How do you grip a protein surface that mixes oily side chains with long, charged ones? The target here, an archaeal protein containing a LAGLIDADG homing endonuclease domain, offers leucine, methionine and aromatic rings alongside lysines, arginines and glutamates. Our binder is a nanobody. All structures and outcomes below come from computation, so changes in binding are predictions rather than measurements.

The target: MRVDWNRHPVSVHSDDKEELERLVNFLKLKYSIRKRSLVMEDREEGGFLFFLYQPCDPRWVAEFMNL

The starting nanobody: QVQLVESGGGLVQAGDSLRLSCAASGRTSKDYNMGWFRQALGKEREFVAVILWDDDSTYYTDSVKGRFTISRDNAKNTVYLQMNSLKPEDTAVYYCAREDHGDDDDDDDDEDEMYWGQGTQVTVSS

This is the structural model for those sequences.
């Protein structure tokens, strides 16, 4: 999983759609992150991505990755 | 089924303005975002703008901030993209997108769903 923190909006990428769906749900339930796009196909690199439309602490994504 | 029909594209000169429209038909939902993406020849489809369902907050990719404005008319079930100060770099097929966010409360068949229009060509010549 890769996060592009230097673009606006921030984008989150993975070859595993279910990993992104789990991250979306984790951020929503634990950190109330609700302003985001749906998970969609990444037509450039393949795989999937979603966009974050609100600030998200990188440590929250790192916490998810350690589960 | 949701159907999205874009209109308003065309050939213009650098510095001109265009207004794109996206009319949505099908089921009504309070929990959906509307947005615009674009794809230049030989490049990836990229995010342009979104307007959120809950508070009408808007977000733009950096290259269009200050020039493009997304808005919607809920009475007409239509979203607009006002494009000012157009540049040759804005040349692309512009796609309307609708993001239906599912209901988390029960076992209804309410899943997240993305809908895409067929696209409208915008060409900006120098």
């Amino acid at each position: 999983m890769r996060v592009d923190w230097n673009r606006h909006p921030v984008s989150v990428h993975s070859d595993d759609k279910e990993e992104l769906e789990r991250l979306v749900n984790f951020l929503k339930l634990k950190y109330s992150i609700r302003k985001r796009s749906l998970v969609m196909e990444d037509r450039e690199e393949g795989g999937f991505l979603f966009f974050l439309y609100q600030p998200c602490d990188p440590r929250w994504v790192a916490e998810f990755m350690n589960l | 089924q949701v159907q999205l029909v874009e209109s308003g594209g065309g050939l213009v000169q650098a510095g001109d303005s265009l207004r794109l429209s996206c009319a949505a038909s099908g089921r009504t939902s309070k929990d959906y975002n509307m947005g615009w993406f674009r794809q230049a020849l030989g490049k990836e489809r990229e995010f342009v703008a979104v307007i959120l369902w809950d508070d009408d907050s808007t977000y733009y990719t950096d290259s269009v901030k200050g020039r493009f404005t997304i808005s919607r008319d809920n009475a007409k079930n239509t979203v607009y993209l006002q494009m000012n100060s157009l540049k040759p770099e804005d040349t692309a097929v512009y796609y309307c997108a609708r993001e239906d966010h599912g209901d988390d409360d029960d076992d209804d068949d309410d899943e997240d769903e993305m809908y895409w229009g067929q696209g409208t060509q915008v060409t900006v010549s120098s």

Numbering runs sequentially along each chain, without an antibody scheme. Every swap is in the binder, and each mutant is built on and compared with the reference, the best design so far.

Problem: What does V50Y+D104N+E113K do to the starting design?

Solution: It is predicted to bind far worse. In the reference, V50 in CDR2 rests against target Y53, while in CDR3, D104 forms a salt bridge with target K28 and E113 grazes target L38. The mutant cannot be placed reliably, so added bulk and altered charge both remain suspects.

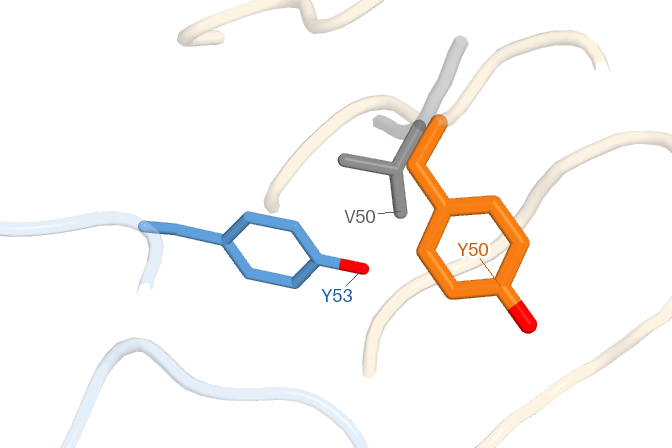
V50Y beside target Y53, with the old side chain gray, the new one orange and target residues blue. The close-ups each come from a single predicted structure, whose polar contacts are dashed; only those that persist from model to model count as bonds in the text.

Problem: What happens with M114I, in CDR3?

Solution: The swap is predicted to be harmless, with no real gain. Branched isoleucine meets target L38 and M40 just as flexible methionine does, suggesting that this greasy patch accepts either shape.

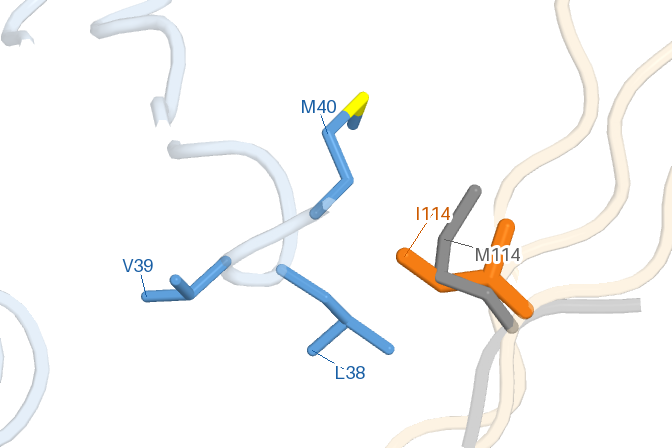
M114I with target L38, V39 and M40.

Problem: How does L52Y fare in CDR2?

Solution: Predicted binding stays about level. Tyrosine keeps leucine's contacts with target K35 and Y53 and adds hydrogen bonds to the target backbone at R34 and R36, while binder Y59 now touches K35. Burying a hydroxyl costs it its water partners, which may offset the new bonds.

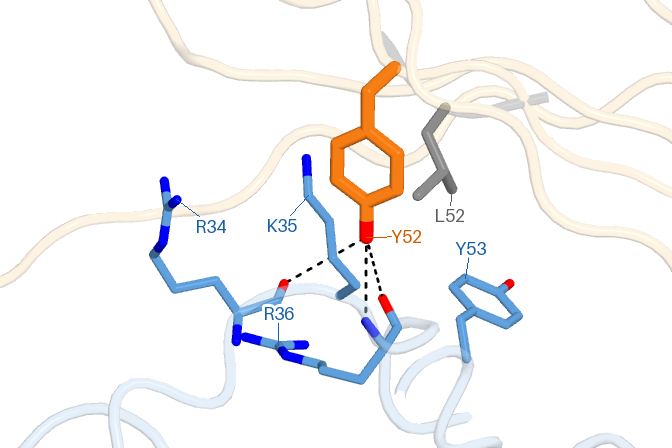
L52Y with target R34, K35, R36 and Y53.

Problem: What about D104W, an aromatic ring in place of an acid?

Solution: It is expected to make little difference. The salt bridge to target K28 disappears, and tryptophan lies against target R34 instead. Either the bridge is worth little or the new contact compensates.

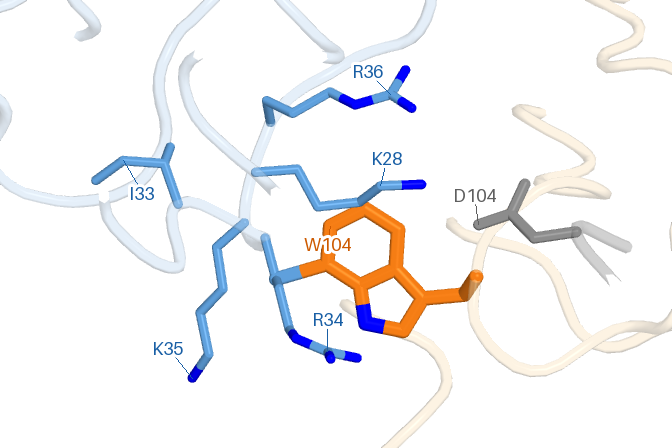
D104W near target K28, R34 and R36, with the old binder overlaid on the new pose.

Problem: What does V50L do by itself?

Solution: The mutant is predicted to bind worse, and its position on the target becomes uncertain. Leucine is as oily as valine but longer and branched farther out, so the space against target Y53 is probably tight.

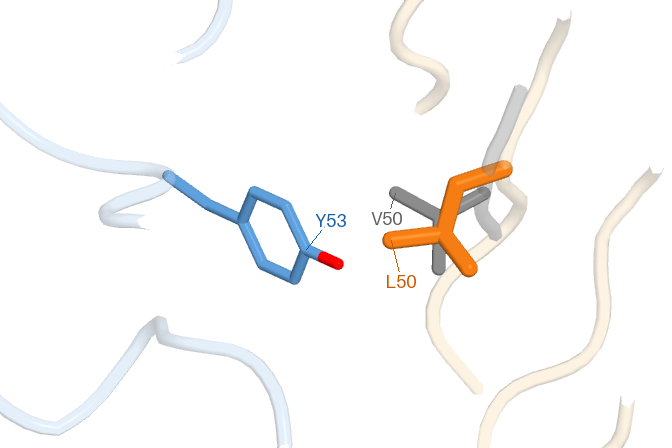
V50L beside target Y53.

Problem: How does N33Y+E99D+H101N compare?

Solution: It is inferior by the score. In the reference, N33 in CDR1 brushes target R36 and Y53. In CDR3, E99 touches target S37 and L38 and hydrogen-bonds to Y53, and H101 leans on target R36 and L38. Shortening these CDR3 side chains might leave gaps, but no dependable model of the complex emerges to check.

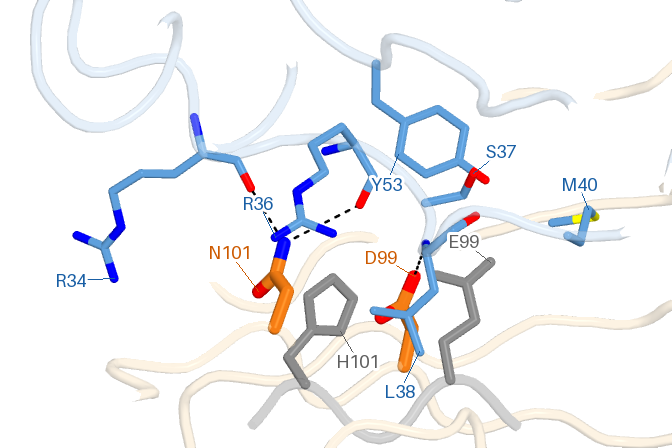
E99D and H101N near target R36, S37, L38 and Y53.

Problem: What comes of N33L+S57A+D100N?

Solution: The combination is expected to hurt, and it yields no trustworthy binding arrangement. Binder N33, S57 and D100 only skim the target, at R36 and Y53, K35, and L38 respectively. Such light contacts do not explain the loss.

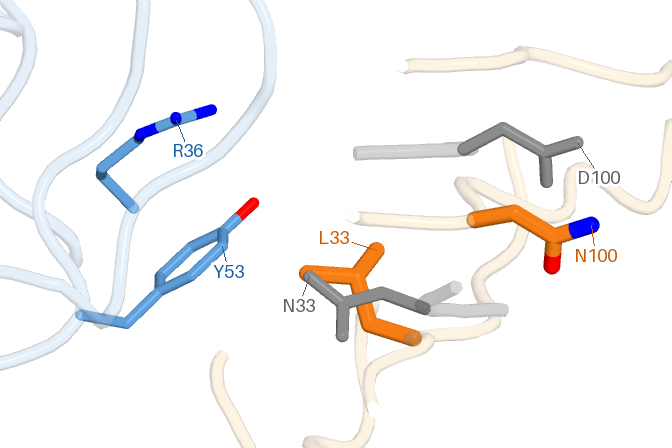
N33L and D100N with target R36 and Y53.

Problem: What is the effect of Y32H, in CDR1?

Solution: The prediction is essentially unchanged. Neither ring makes lasting contact with the target, so the reference stays.

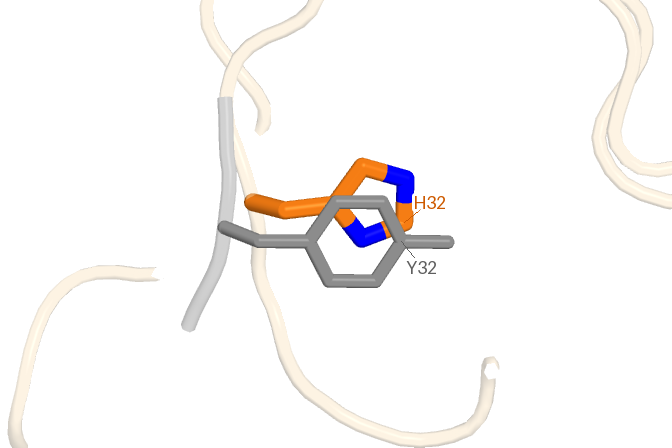
Y32H, with no target residue close enough to draw.

Problem: Where does V50Q+D100E+M114L land?

Solution: It brings a large predicted loss, with no reliable placement. Glutamine puts a longer, polar group where valine meets target Y53, which fits the idea of a cramped spot. The CDR3 swaps near target L38 and M40 could also contribute.

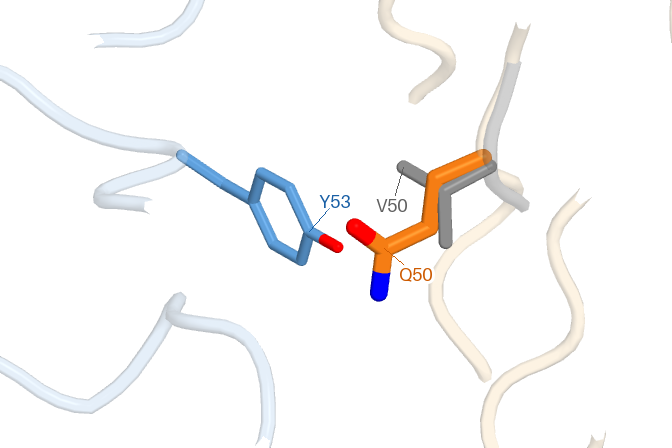
V50Q beside target Y53, with the mutant overlaid on the earlier design's pose.

Problem: And M114L alone?

Solution: This one is predicted to be neutral. Leucine keeps methionine's contact with target M40 but lets go of L38. The previous mutant's loss therefore probably involves its other swaps.

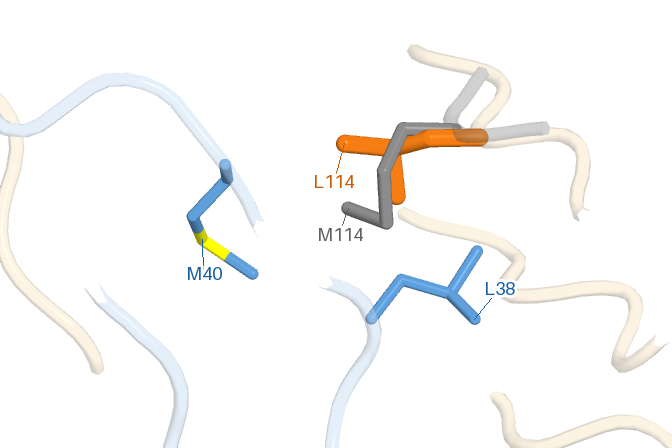
M114L with target L38 and M40.

Problem: What does lengthening a CDR3 acid with D112E do?

Solution: Expect about the same binding. Either acid forms a salt bridge with target R36, touches L38 and sits near the like charge of target E21. The extra carbon leaves that mix of attraction and repulsion intact.

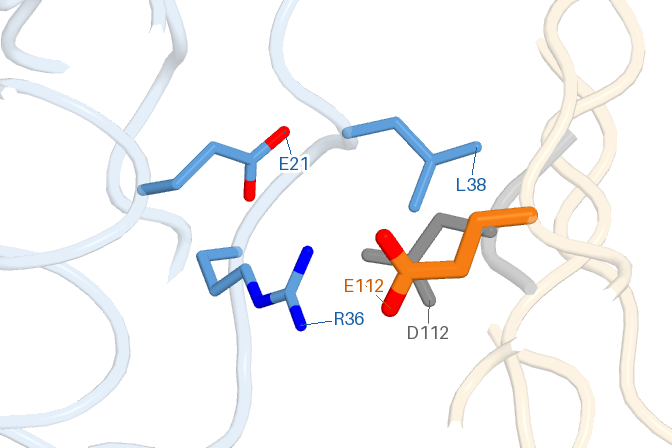
D112E with target E21, R36 and L38.

Problem: How does H101F fare?

Solution: It is predicted to bind better and becomes the reference. Phenylalanine touches target R36 and L38, as histidine does, but its larger, nonpolar ring probably suits leucine and arginine's carbon stem better. Elsewhere, binder D54 gains a salt bridge to target K35, and binder E99 loses its hydrogen bond to target Y53.

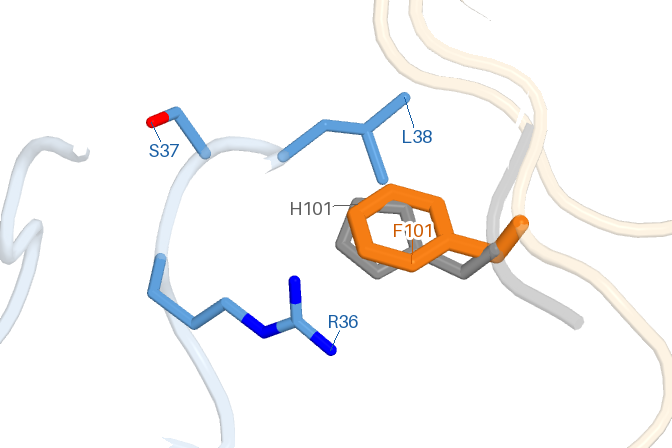
H101F with target R36, S37 and L38.

Problem: What happens to CDR2 with V50Q+L52F+S57G?

Solution: The mutant is far inferior by the score, and where it sits is unclear. Both side chains replaced beside target Y53 grow, while glycine may loosen the loop near target K35. Crowding is plausible, though no single swap can be blamed.

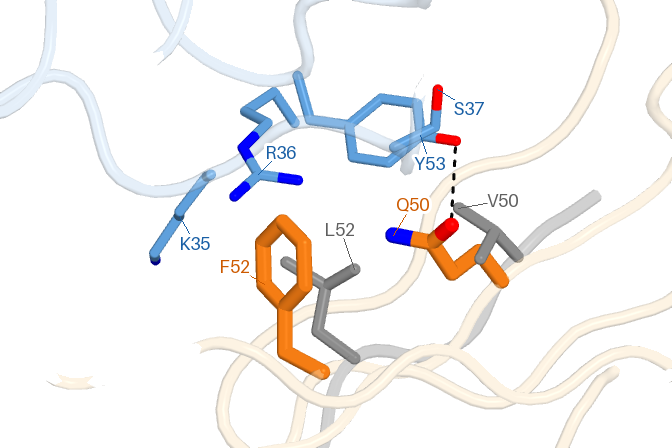
L52F and V50Q near target K35, R36, S37 and Y53.

Problem: What about L52I?

Solution: The swap is expected neither to help nor to hurt. Isoleucine stays against target Y53 but gives up leucine's contact with K35, which appears dispensable.

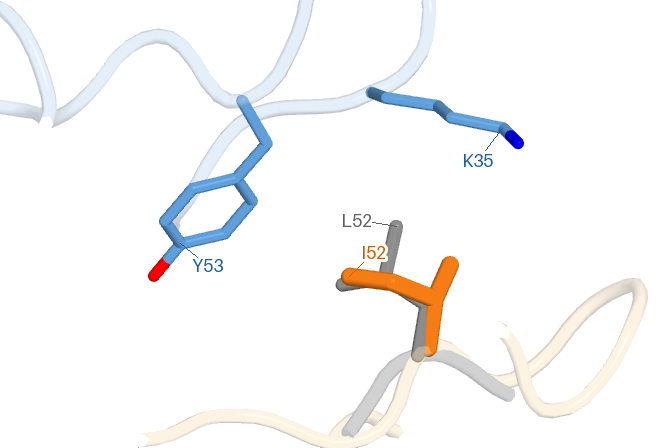
L52I with target K35 and Y53.

Problem: What does Y59N do in CDR2?

Solution: It gives a predicted gain and is carried forward with F101. Tyrosine lies against target Y53 and hydrogen-bonds to its backbone; asparagine keeps the contact without that bond. Meanwhile, binder E99 regains its hydrogen bond to target Y53 and adds one to the backbone of L38. The smaller side chain may let the surfaces settle together differently.

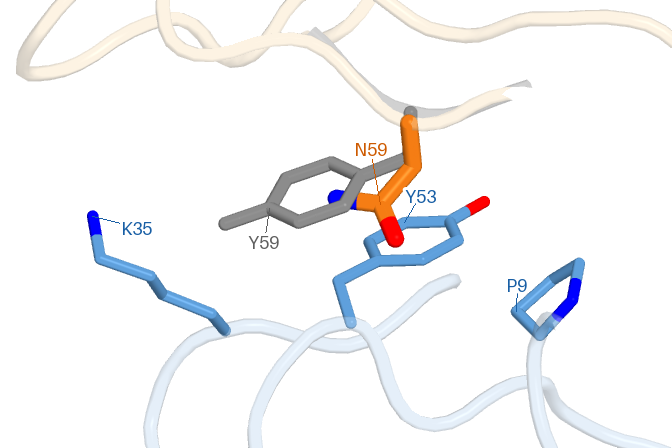
Y59N with target P9, K35 and Y53.

Problem: How does V50L+L52K+D55R compare?

Solution: It is predicted to be very harmful, leaving no credible pose. In the reference, binder D55 forms a salt bridge with target K35, which L52 also touches. Positive charges at these positions would likely repel that lysine, but V50L is already a predicted liability alone, so their share is unknown.

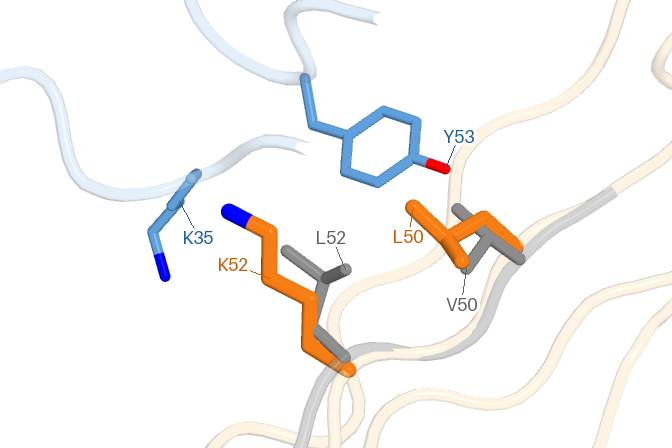
L52K and V50L near target K35 and Y53, with the mutant overlaid on the earlier design's pose.

Problem: What follows from S57D?

Solution: Predicted binding hardly moves. Serine only grazes target K35, whereas aspartate forms a salt bridge with it. Binder D54 loses its own bridge to that lysine, so K35 seems simply to trade partners.

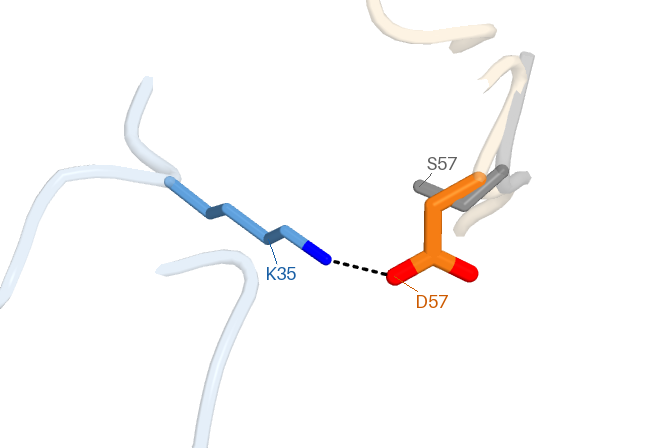
S57D with target K35.

Problem: What does Y32H+W53K+M114I do?

Solution: It is superior by the score, and all three swaps join the reference. Binder positions 32 and 53 make no persistent target contact before or after, and position 114 still meets target L38 and M40. Binder N33 gains a hydrogen bond to the backbone of target R36, while the D54 bridge to target K35 and the E99 bond to target Y53 vanish. Y32H and M114I are each neutral in the starting design, but W53K is never tested alone, so the cause remains open.

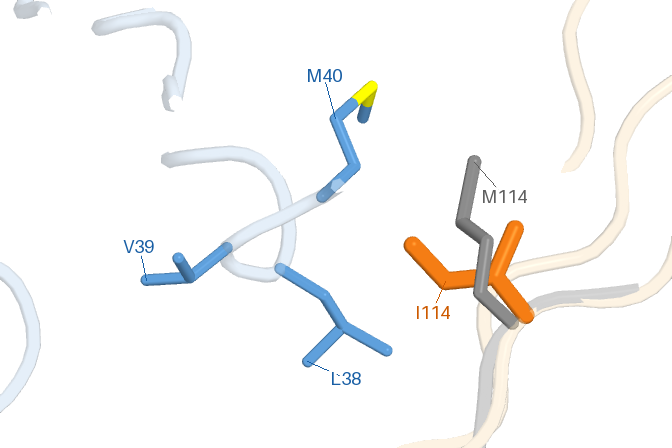
M114I with target L38, V39 and M40.

Problem: What is the effect of E99D alone?

Solution: The mutant is predicted to bind far worse and cannot be positioned with confidence. Glutamate lies along target S37 and L38 and hydrogen-bonds to the L38 backbone. Aspartate has the same charge but is one carbon shorter, so reach is probably what matters.

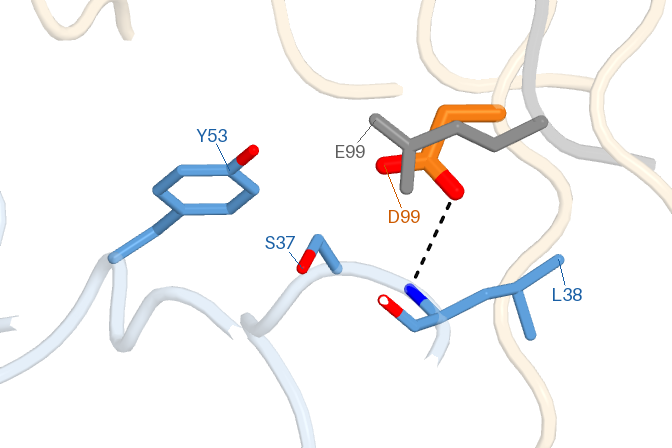
E99D with target S37, L38 and Y53.

The best design overall carries Y32H+W53K+Y59N+H101F+M114I. It is predicted to bind far better than the starting nanobody, and its interface is modelled with confidence.

The final nanobody: QVQLVESGGGLVQAGDSLRLSCAASGRTSKDHNMGWFRQALGKEREFVAVILKDDDSTNYTDSVKGRFTISRDNAKNTVYLQMNSLKPEDTAVYYCAREDFGDDDDDDDDEDEIYWGQGTQVTVSS

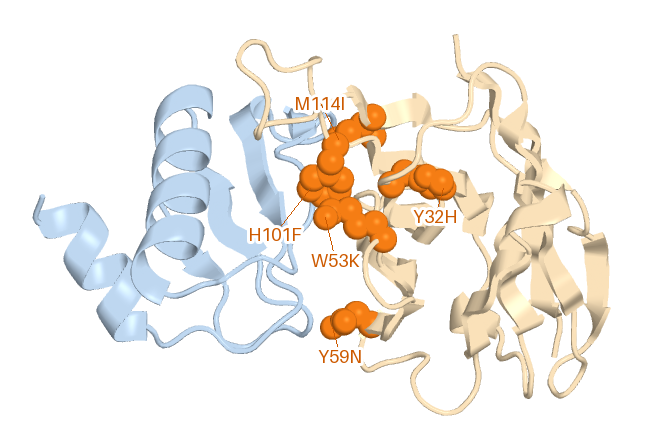
The final complex, with the target pale blue, the binder pale orange and side chains that differ from the start as orange spheres.

So what does this target want? The predictions favor nonpolar cover for its exposed strands and neighboring loops. Binder framework residues F37 and F47, never varied here, lie against target M40 and F51, and P9, F51 and Y53, respectively. Around target Y53, the predictions favor compact valine at binder position 50 and asparagine over tyrosine at 59, which in the final model also hydrogen-bonds to target H8. Position 52 accepts leucine, isoleucine or tyrosine.

Along target R36 to M40, they favor phenylalanine at binder position 101, full-length glutamate at 99 and an oily side chain at 114. Binder D55 supplies a salt bridge to target K35, though adding another acid nearby brings no predicted gain, and the bridge from binder D104 to target K28 looks replaceable. Avoid enlarging position 50 or shortening position 99, and be wary of positive charge beside target K35.